Engineer: The target is phosphonoacetate hydrolase from Cetobacterium, possibly a single domain of it. Its site spans helices and loops, mixing aromatic side chains with acidic and polar ones.
Target sequence: MSTKKYKEKLSRVGEFGKDLARRSKSKCELCGASKVKLVIYELPPIPKEPDFNNCIFICEECLNKLNNLNKIKENDLRFLENSIWSETPIIKATSISLLTIIKNKFPWAEDVLYNGYVEKQDLENSEKIIF
Starting minibinder, 86 residues: QLERLLRQSKNPDIRRRIRRLIRRANQSRRLSRIVRRHFFARLEKILSSGDSEEERERRIKKQERILDALIRKADERYERRQRRRQ

Structure prediction before any mutation:
Amino acid sequence: MSTKKYKEKLSRVGEFGKDLARRSKSKCELCGASKVKLVIYELPPIPKEPDFNNCIFICEECLNKLNNLNKIKENDLRFLENSIWSETPIIKATSISLLTIIKNKFPWAEDVLYNGYVEKQDLENSEKIIF
Amino acid sequence: QLERLLRQSKNPDIRRRIRRLIRRANQSRRLSRIVRRHFFARLEKILSSGDSEEERERRIKKQERILDALIRKADERYERRQRRRQ
């Protein structure tokens, strides 16, 4: 991909910002933080064409955690107890995917997954995300 | 706020069904506080929505199935933990 084509793709993703702010009610879609800077995070694998439904709107603290999952401490992702209940399908799927990754290290994550209301479609959506 | 929304509902069948759901959720000893809170929040959204009475009834029926599943899962988790201690 050329540098010009890559910059055009980033600009197109950036155009989602207004709609993502509306969807999230200007709060981090993972931890719920308000009155903080929010950034667009594209869930891996990143599609060739920008996809609004593959983007989440999150604070920089959550961004750092997603970029450093191997360094996650026991309580860093406790907000997943709430975000697994999100009515936004991609946020629910992201929450299930993250809990699935960490459940072998942190027993509370297995409990959240088991006690959550996870339907078949939610599970299928979560399996498309490969951190 | 859920009780206030219930009193404002003019459909006695919907009021009765939601009160039963609240009672069942509160009587389940193994249902976690977080799960119960989210379940009640969904009931509030149903009561405060602009849905038709028919749509509201369909959503309440779904919540009945959801609560059954949530209670069953909570009980299964408890029983599994008891077996591991033996």
């Amino acid at each position: 991909m050329s540098t010009k084509k890559y910059k055009e793709k980033l600009s197109r993703v950036g155009e989602f910002g207004k709609d993502l702010a509306r969807r999230s009610k200007s709060k981090c879609e993972l931890c719920g933080a308000s009155k903080v800077k929010l950034v667009i995070y594209e869930l891996p694998p990143i599609p060739k064409e920008p996809d609004f439904n593959n983007c989440i709107f999150i604070c920089e603290e959550c961004l750092n955690k997603l970029n450093n999952l191997n360094k996650i401490k026991e309580n860093d992702l406790r907000f997943l107890e709430n975000s697994i209940w999100s009515e936004t399908p991609i946020i629910k799927a992201t929450s299930i995917s993250l809990l699935t990754i960490i459940k072998n290290k942190f027993p509370w994550a297995e409990d959240v997954l088991y006690n959550g209301y996870v339907e078949k479609q939610d599970l299928e959506n979560s399996e498309k995300i490969i951190f | 706020q859920l009780e206030r929304l219930l009193r404002q509902s003019k459909n006695p069948d919907i009021r009765r069904r939601i009160r039963r759901l609240i009672r069942r959720a509160n009587q389940s000893r193994r249902l976690s506080r977080i799960v119960r809170r989210h379940f009640f929040a969904r009931l509030e959204k149903i009561l405060s929505s602009g849905d038709s009475e028919e749509e509201r009834e369909r959503r309440i029926k779904k919540q009945e199935r959801i609560l059954d599943a949530l209670i069953r899962k909570a009980d299964e988790r408890y029983e599994r933990r008891q077996r591991r201690r033996q």
How do they meet?

Analyst: None of these binders has been made or assayed, so all structures and outcomes are predictions. The binder's third helix lies against target Glu81, Asn82, Trp85 and Glu87. Its fourth reaches target Trp85, Asp111, Tyr114 and Tyr117. Each design mutates the template, meaning the best binder so far.

Engineer: What does Leu70Val do in the fourth helix?

Analyst: Predicted affinity rises, and this becomes the template. Leucine rests on target Trp85, whereas valine only grazes Trp85 and Asn115. Elsewhere, binder Lys62 gains a salt bridge to target Glu119, and binder Lys73 a hydrogen bond to the backbone of target Tyr114. The smaller side chain may let the helix settle better.

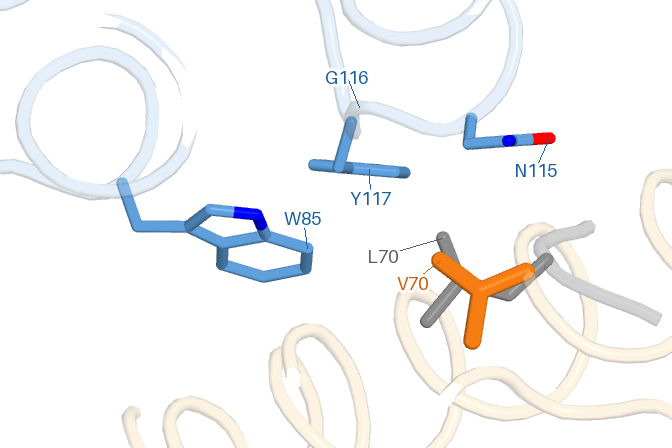
Leu70Val near target Trp85, Asn115 and Tyr117, with the old side chain gray, the new one orange and target residues blue. Dashes in these pictures mark polar contacts in a single prediction; the discussion ignores those that don't recur across predictions.

Engineer: And Lys62Asn/Ile66Trp, on the same helix?

Analyst: Predicted affinity falls sharply. Lysine pairs with target Glu119 and isoleucine sits against Tyr117, but the mutant cannot be placed reliably. Lost charge or excess bulk could be responsible.

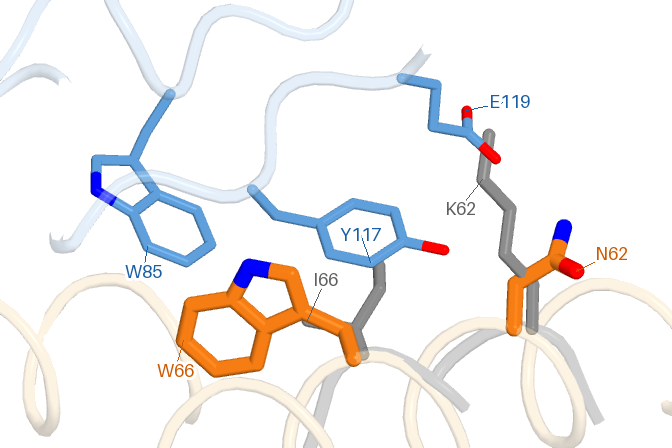
Lys62Asn/Ile66Trp laid onto the template's pose, near target Trp85, Tyr117 and Glu119.

Engineer: What about nearby Ala69Phe?

Analyst: Predicted affinity is essentially unchanged, so alanine stays. Either side chain touches target Tyr117. Binder Arg42 gains a salt bridge to target Glu87 and binder Arg80 meets target Tyr114, while binder Lys73 loses its backbone hydrogen bond. These changes may cancel.

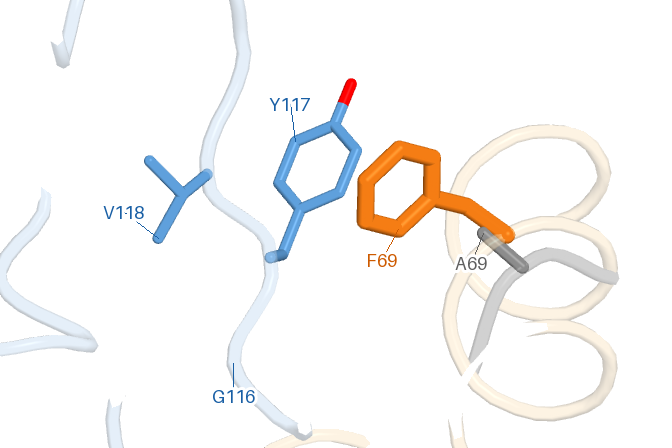
Ala69Phe beside target Gly116, Tyr117 and Val118.

Engineer: How does Ile66Met/Arg77Gln fare in that helix?

Analyst: It is predicted to stabilize the complex, and both mutations join the template. Methionine keeps the contact with target Tyr117. Glutamine trades arginine's salt bridge to target Asp111 for hydrogen bonds to Asp111 and Asn115, and lies against Tyr114. That fit may outweigh a lost salt bridge between binder Arg59 and target Glu87, though flexible methionine could also contribute.

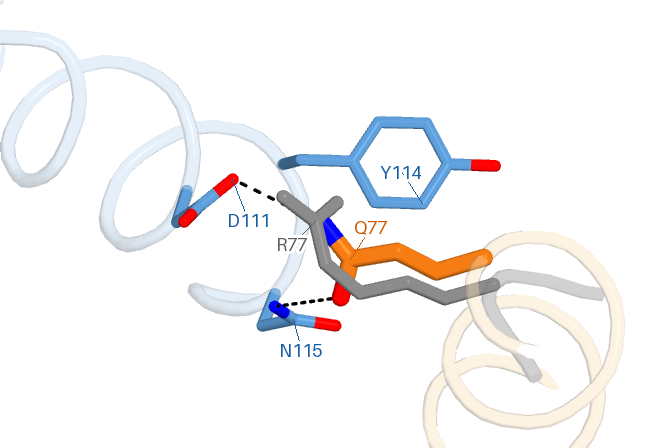
Arg77Gln with target Asp111, Tyr114 and Asn115.

Engineer: Take Arg37Ala/Ala74Ile, in the third and fourth helices.

Analyst: Predicted affinity is lower. Isoleucine makes fuller contact with target Asn115, but binder position 37 loses its hydrogen bond to target Asn82. Bonds from binder Glu76 to target Tyr114 and binder Gln77 to target Asn115 also vanish. The added packing seems a poor exchange.

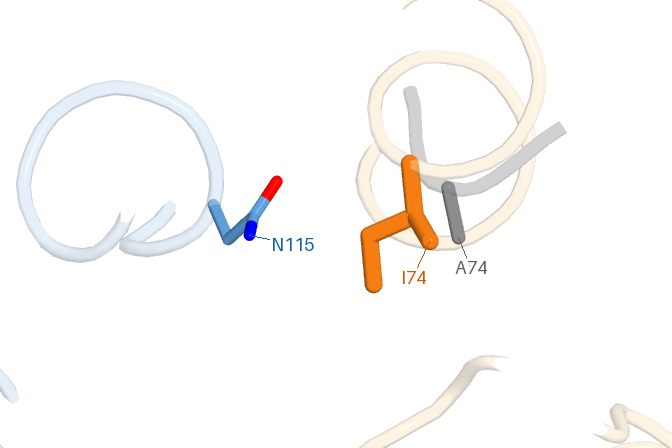
Ala74Ile beside target Asn115.

Engineer: What happens with Lys62Val/Lys73Asp?

Analyst: It is far less likely to bind, by the model. In the template, binder Lys62 skims target Glu119 and binder Lys73 leans on target Tyr114. The mutant has no dependable placement. Removing positive charges and adding a negative one may suit this acidic site poorly.

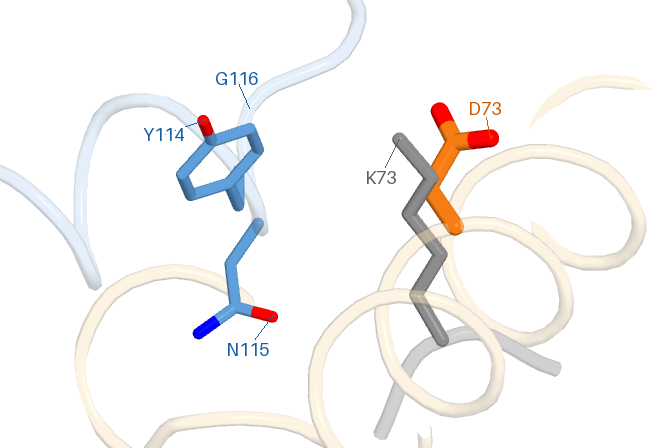
Lys73Asp with target Tyr114, Asn115 and Gly116.

Engineer: And Arg59Glu/Arg81Tyr, toward opposite ends of the fourth helix?

Analyst: Predicted affinity falls. Binder Arg81 forms a salt bridge with target Asp111, and binder Arg59 brushes target Glu87. Neither replacement holds a contact, which suggests lost charge attraction.

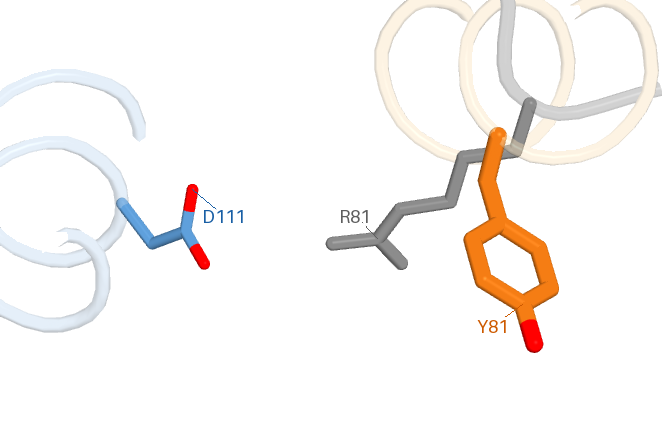
Arg81Tyr near target Asp111.

Engineer: What of Glu53Asp, early in that helix?

Analyst: Predicted affinity stays about level, and the template is kept. Neither side chain engages the target consistently, and the charge is the same.

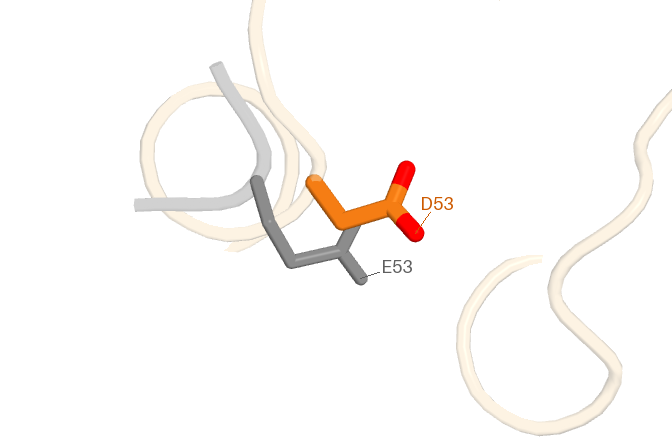
Glu53Asp, with the old binder laid onto the new pose and no target residue close enough to draw.

Engineer: In the third helix, what does Arg37Trp/His38Tyr do?

Analyst: It is predicted to destabilize the complex greatly. Tryptophan loses arginine's hydrogen bond to target Asn82. Tyrosine retains histidine's contacts with target Asn82 and Trp85, even adding a bond to the Asn82 backbone. The contacts alone don't explain so large a drop.

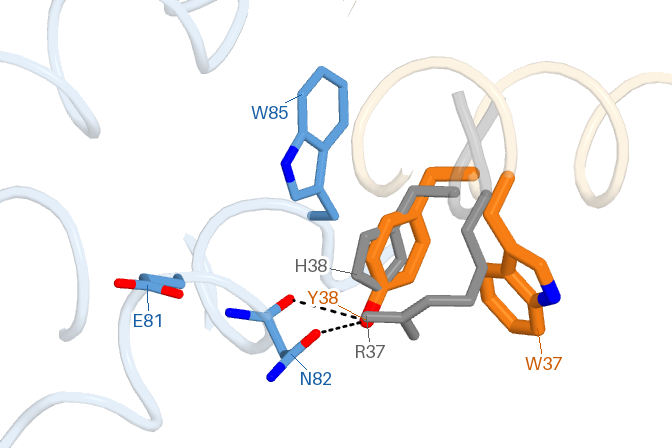
Arg37Trp/His38Tyr with target Glu81, Asn82 and Trp85.

Engineer: How about Ile34Ser/Lys62Leu?

Analyst: Predicted affinity is much lower. In the third helix, serine gives up isoleucine's packing against target Glu81. The binder shifts, and leucine meets target Glu87 where lysine grazes Glu119. Binder Arg37 and Arg42 lose their hydrogen bonds to target Asn82 and Trp85, and new contacts elsewhere evidently don't compensate. Binder Ile34 may help seat the helix, but its effect isn't isolated.

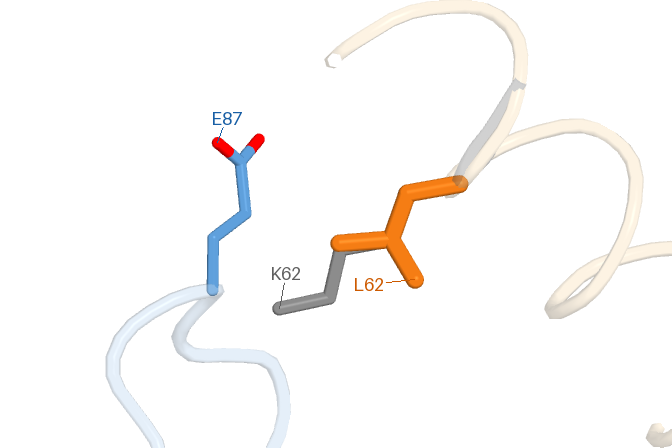
Lys62Leu near target Glu87, with the old binder laid onto the new pose.

Engineer: And Met66Arg alone?

Analyst: Predicted affinity falls steeply, with no credible bound arrangement. Methionine lies against target Tyr117, close to Trp85. This aromatic patch probably accommodates a charged group poorly, despite the acidic residues around it.

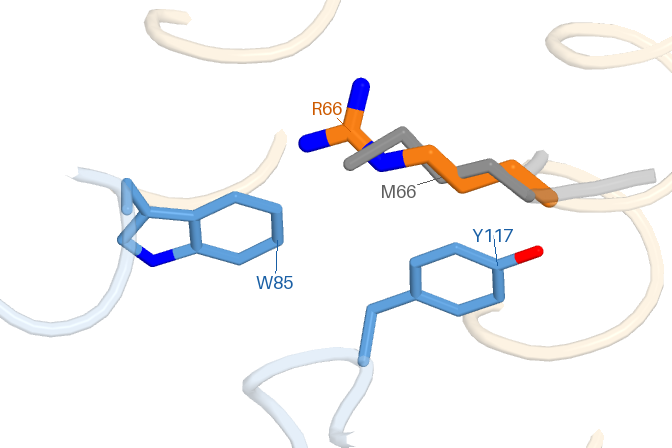
Met66Arg beside target Trp85 and Tyr117.

Engineer: What comes of Val35Lys/Arg65Ser, across both helices?

Analyst: By the model, binding is much less likely. Valine rests on target Trp85 and arginine only skims Tyr117, while the mutant's position is uncertain. Putting a charge against Trp85 is a plausible cause, though serine may share the blame.

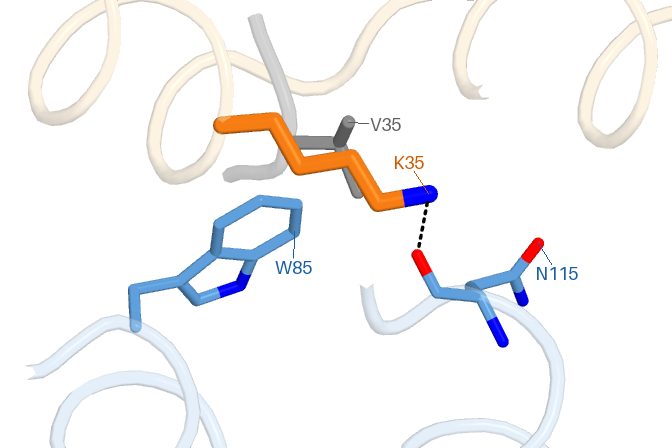
Val35Lys near target Trp85 and Asn115.

Engineer: What does Arg37Lys/Lys62Tyr do?

Analyst: Predicted affinity is higher, and the template takes both mutations. Lysine preserves the hydrogen bond to target Asn82. At binder position 62, a glancing contact with target Glu119 becomes packing against Tyr117 and Glu119, plus a hydrogen bond to Glu119. Tyrosine's ring and hydroxyl seem suited to this aromatic and acidic loop, although either mutation could contribute.

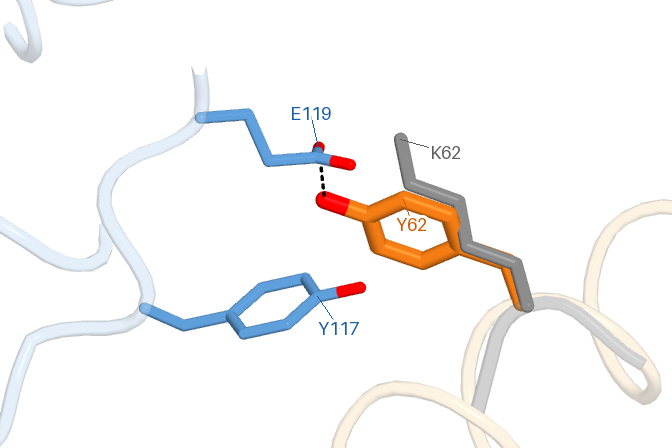
Lys62Tyr with target Tyr117 and Glu119.

Engineer: And His38Asn/Lys45Asn, in the third helix?

Analyst: That is predicted to destabilize the complex severely. Histidine bonds to target Asn82 and covers Trp85. The smaller asparagine still touches Asn82, but leaves Trp85 and bonds to the Glu81 backbone instead. Binder position 45 loses its salt bridge to target Glu87. The binder shifts, and its Tyr62 loses the bond to target Glu119, so the original residues may help hold the alignment.

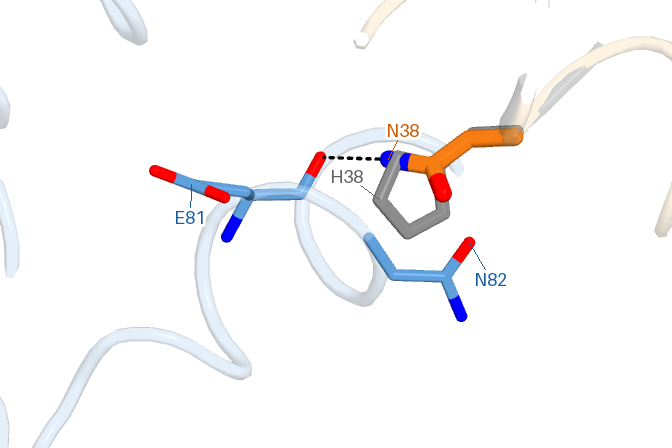
His38Asn near target Glu81 and Asn82, with the old binder laid onto the new pose.

Engineer: How does Val70Ile/Gln77Glu compare?

Analyst: Its predicted affinity is far lower. Isoleucine presses on target Tyr117, which valine only brushes, but glutamate loses glutamine's hydrogen bonds to Asp111 and Asn115 and scarcely reaches Tyr114. The binder moves, disrupting third-helix contacts too. Repulsion from target Asp111 or renewed bulk at binder position 70 could explain it.

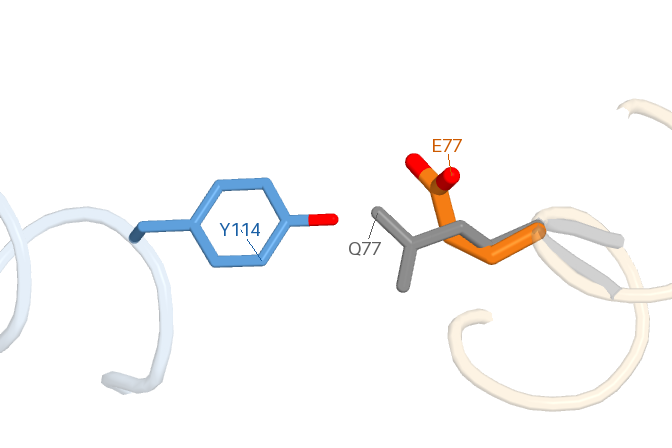
Gln77Glu near target Tyr114, with the old binder laid onto the new pose.

Engineer: What about Ile34Lys/Arg59Phe?

Analyst: Predicted affinity falls a long way, and no trustworthy complex emerges. In the template, isoleucine lies against target Glu81 and arginine again forms a salt bridge with Glu87. Losing either might matter, and a positive charge near Glu81 offers no apparent rescue.

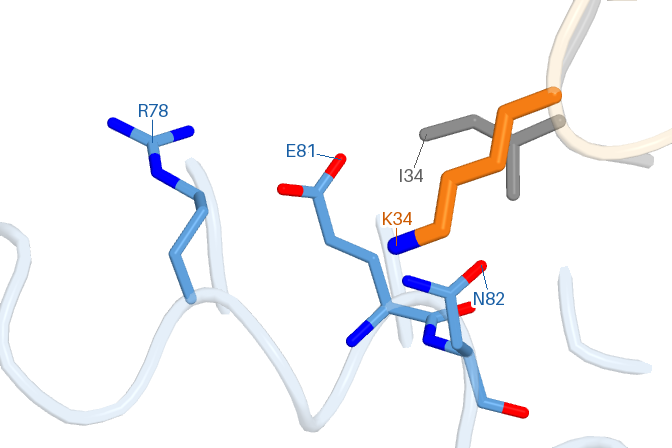
Ile34Lys laid onto the template's pose, near target Arg78, Glu81 and Asn82.

Engineer: Which design is best overall?

Analyst: The one carrying Arg37Lys/Lys62Tyr/Ile66Met/Leu70Val/Arg77Gln. Its predicted affinity is much higher than the starting binder's, and its interface is modelled with confidence.
Its sequence: QLERLLRQSKNPDIRRRIRRLIRRANQSRRLSRIVRKHFFARLEKILSSGDSEEERERRIKYQERMLDAVIRKADEQYERRQRRRQ

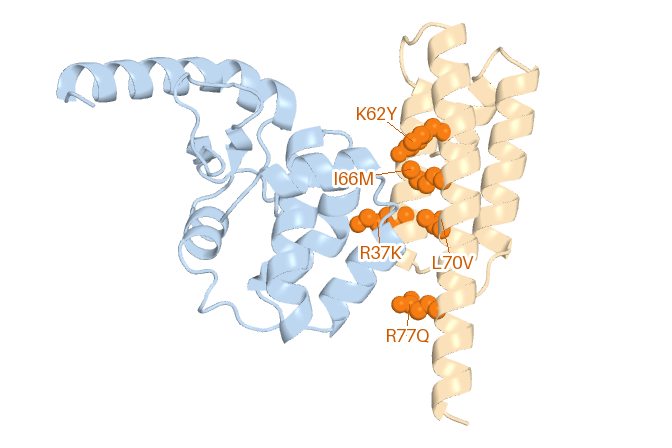
The whole final complex, with the target pale blue, the binder pale orange and side chains that differ from the start as orange spheres.

Engineer: So what does this target want from a binder?

Analyst: On the binder's third helix, the predictions favor nonpolar Ile34 and Val35 against target Glu81 and Trp85, and His38 spanning target Asn82 and Trp85. They also favor lysine or arginine at binder position 37 for target Asn82, with binder Arg42 and Lys45 reaching the target's Trp85 backbone and Glu87.

On the fourth helix, they favor tyrosine at 62 and methionine at 66 around target Tyr117, compact valine at 70, and neutral glutamine at 77 for target Asp111 and Asn115. Binder Lys73 and Glu76 hold target Tyr114, while binder Arg59 and Arg81 pair with target Glu87 and Asp111.

They disfavor charges against target Trp85 and Tyr117, acids facing the target's acids, and extra bulk at the cost of hydrogen bonds. Valine over leucine at 70 and avoiding arginine at 66 rest on single mutations; the other preferences are inferred from paired mutations or modelled contacts.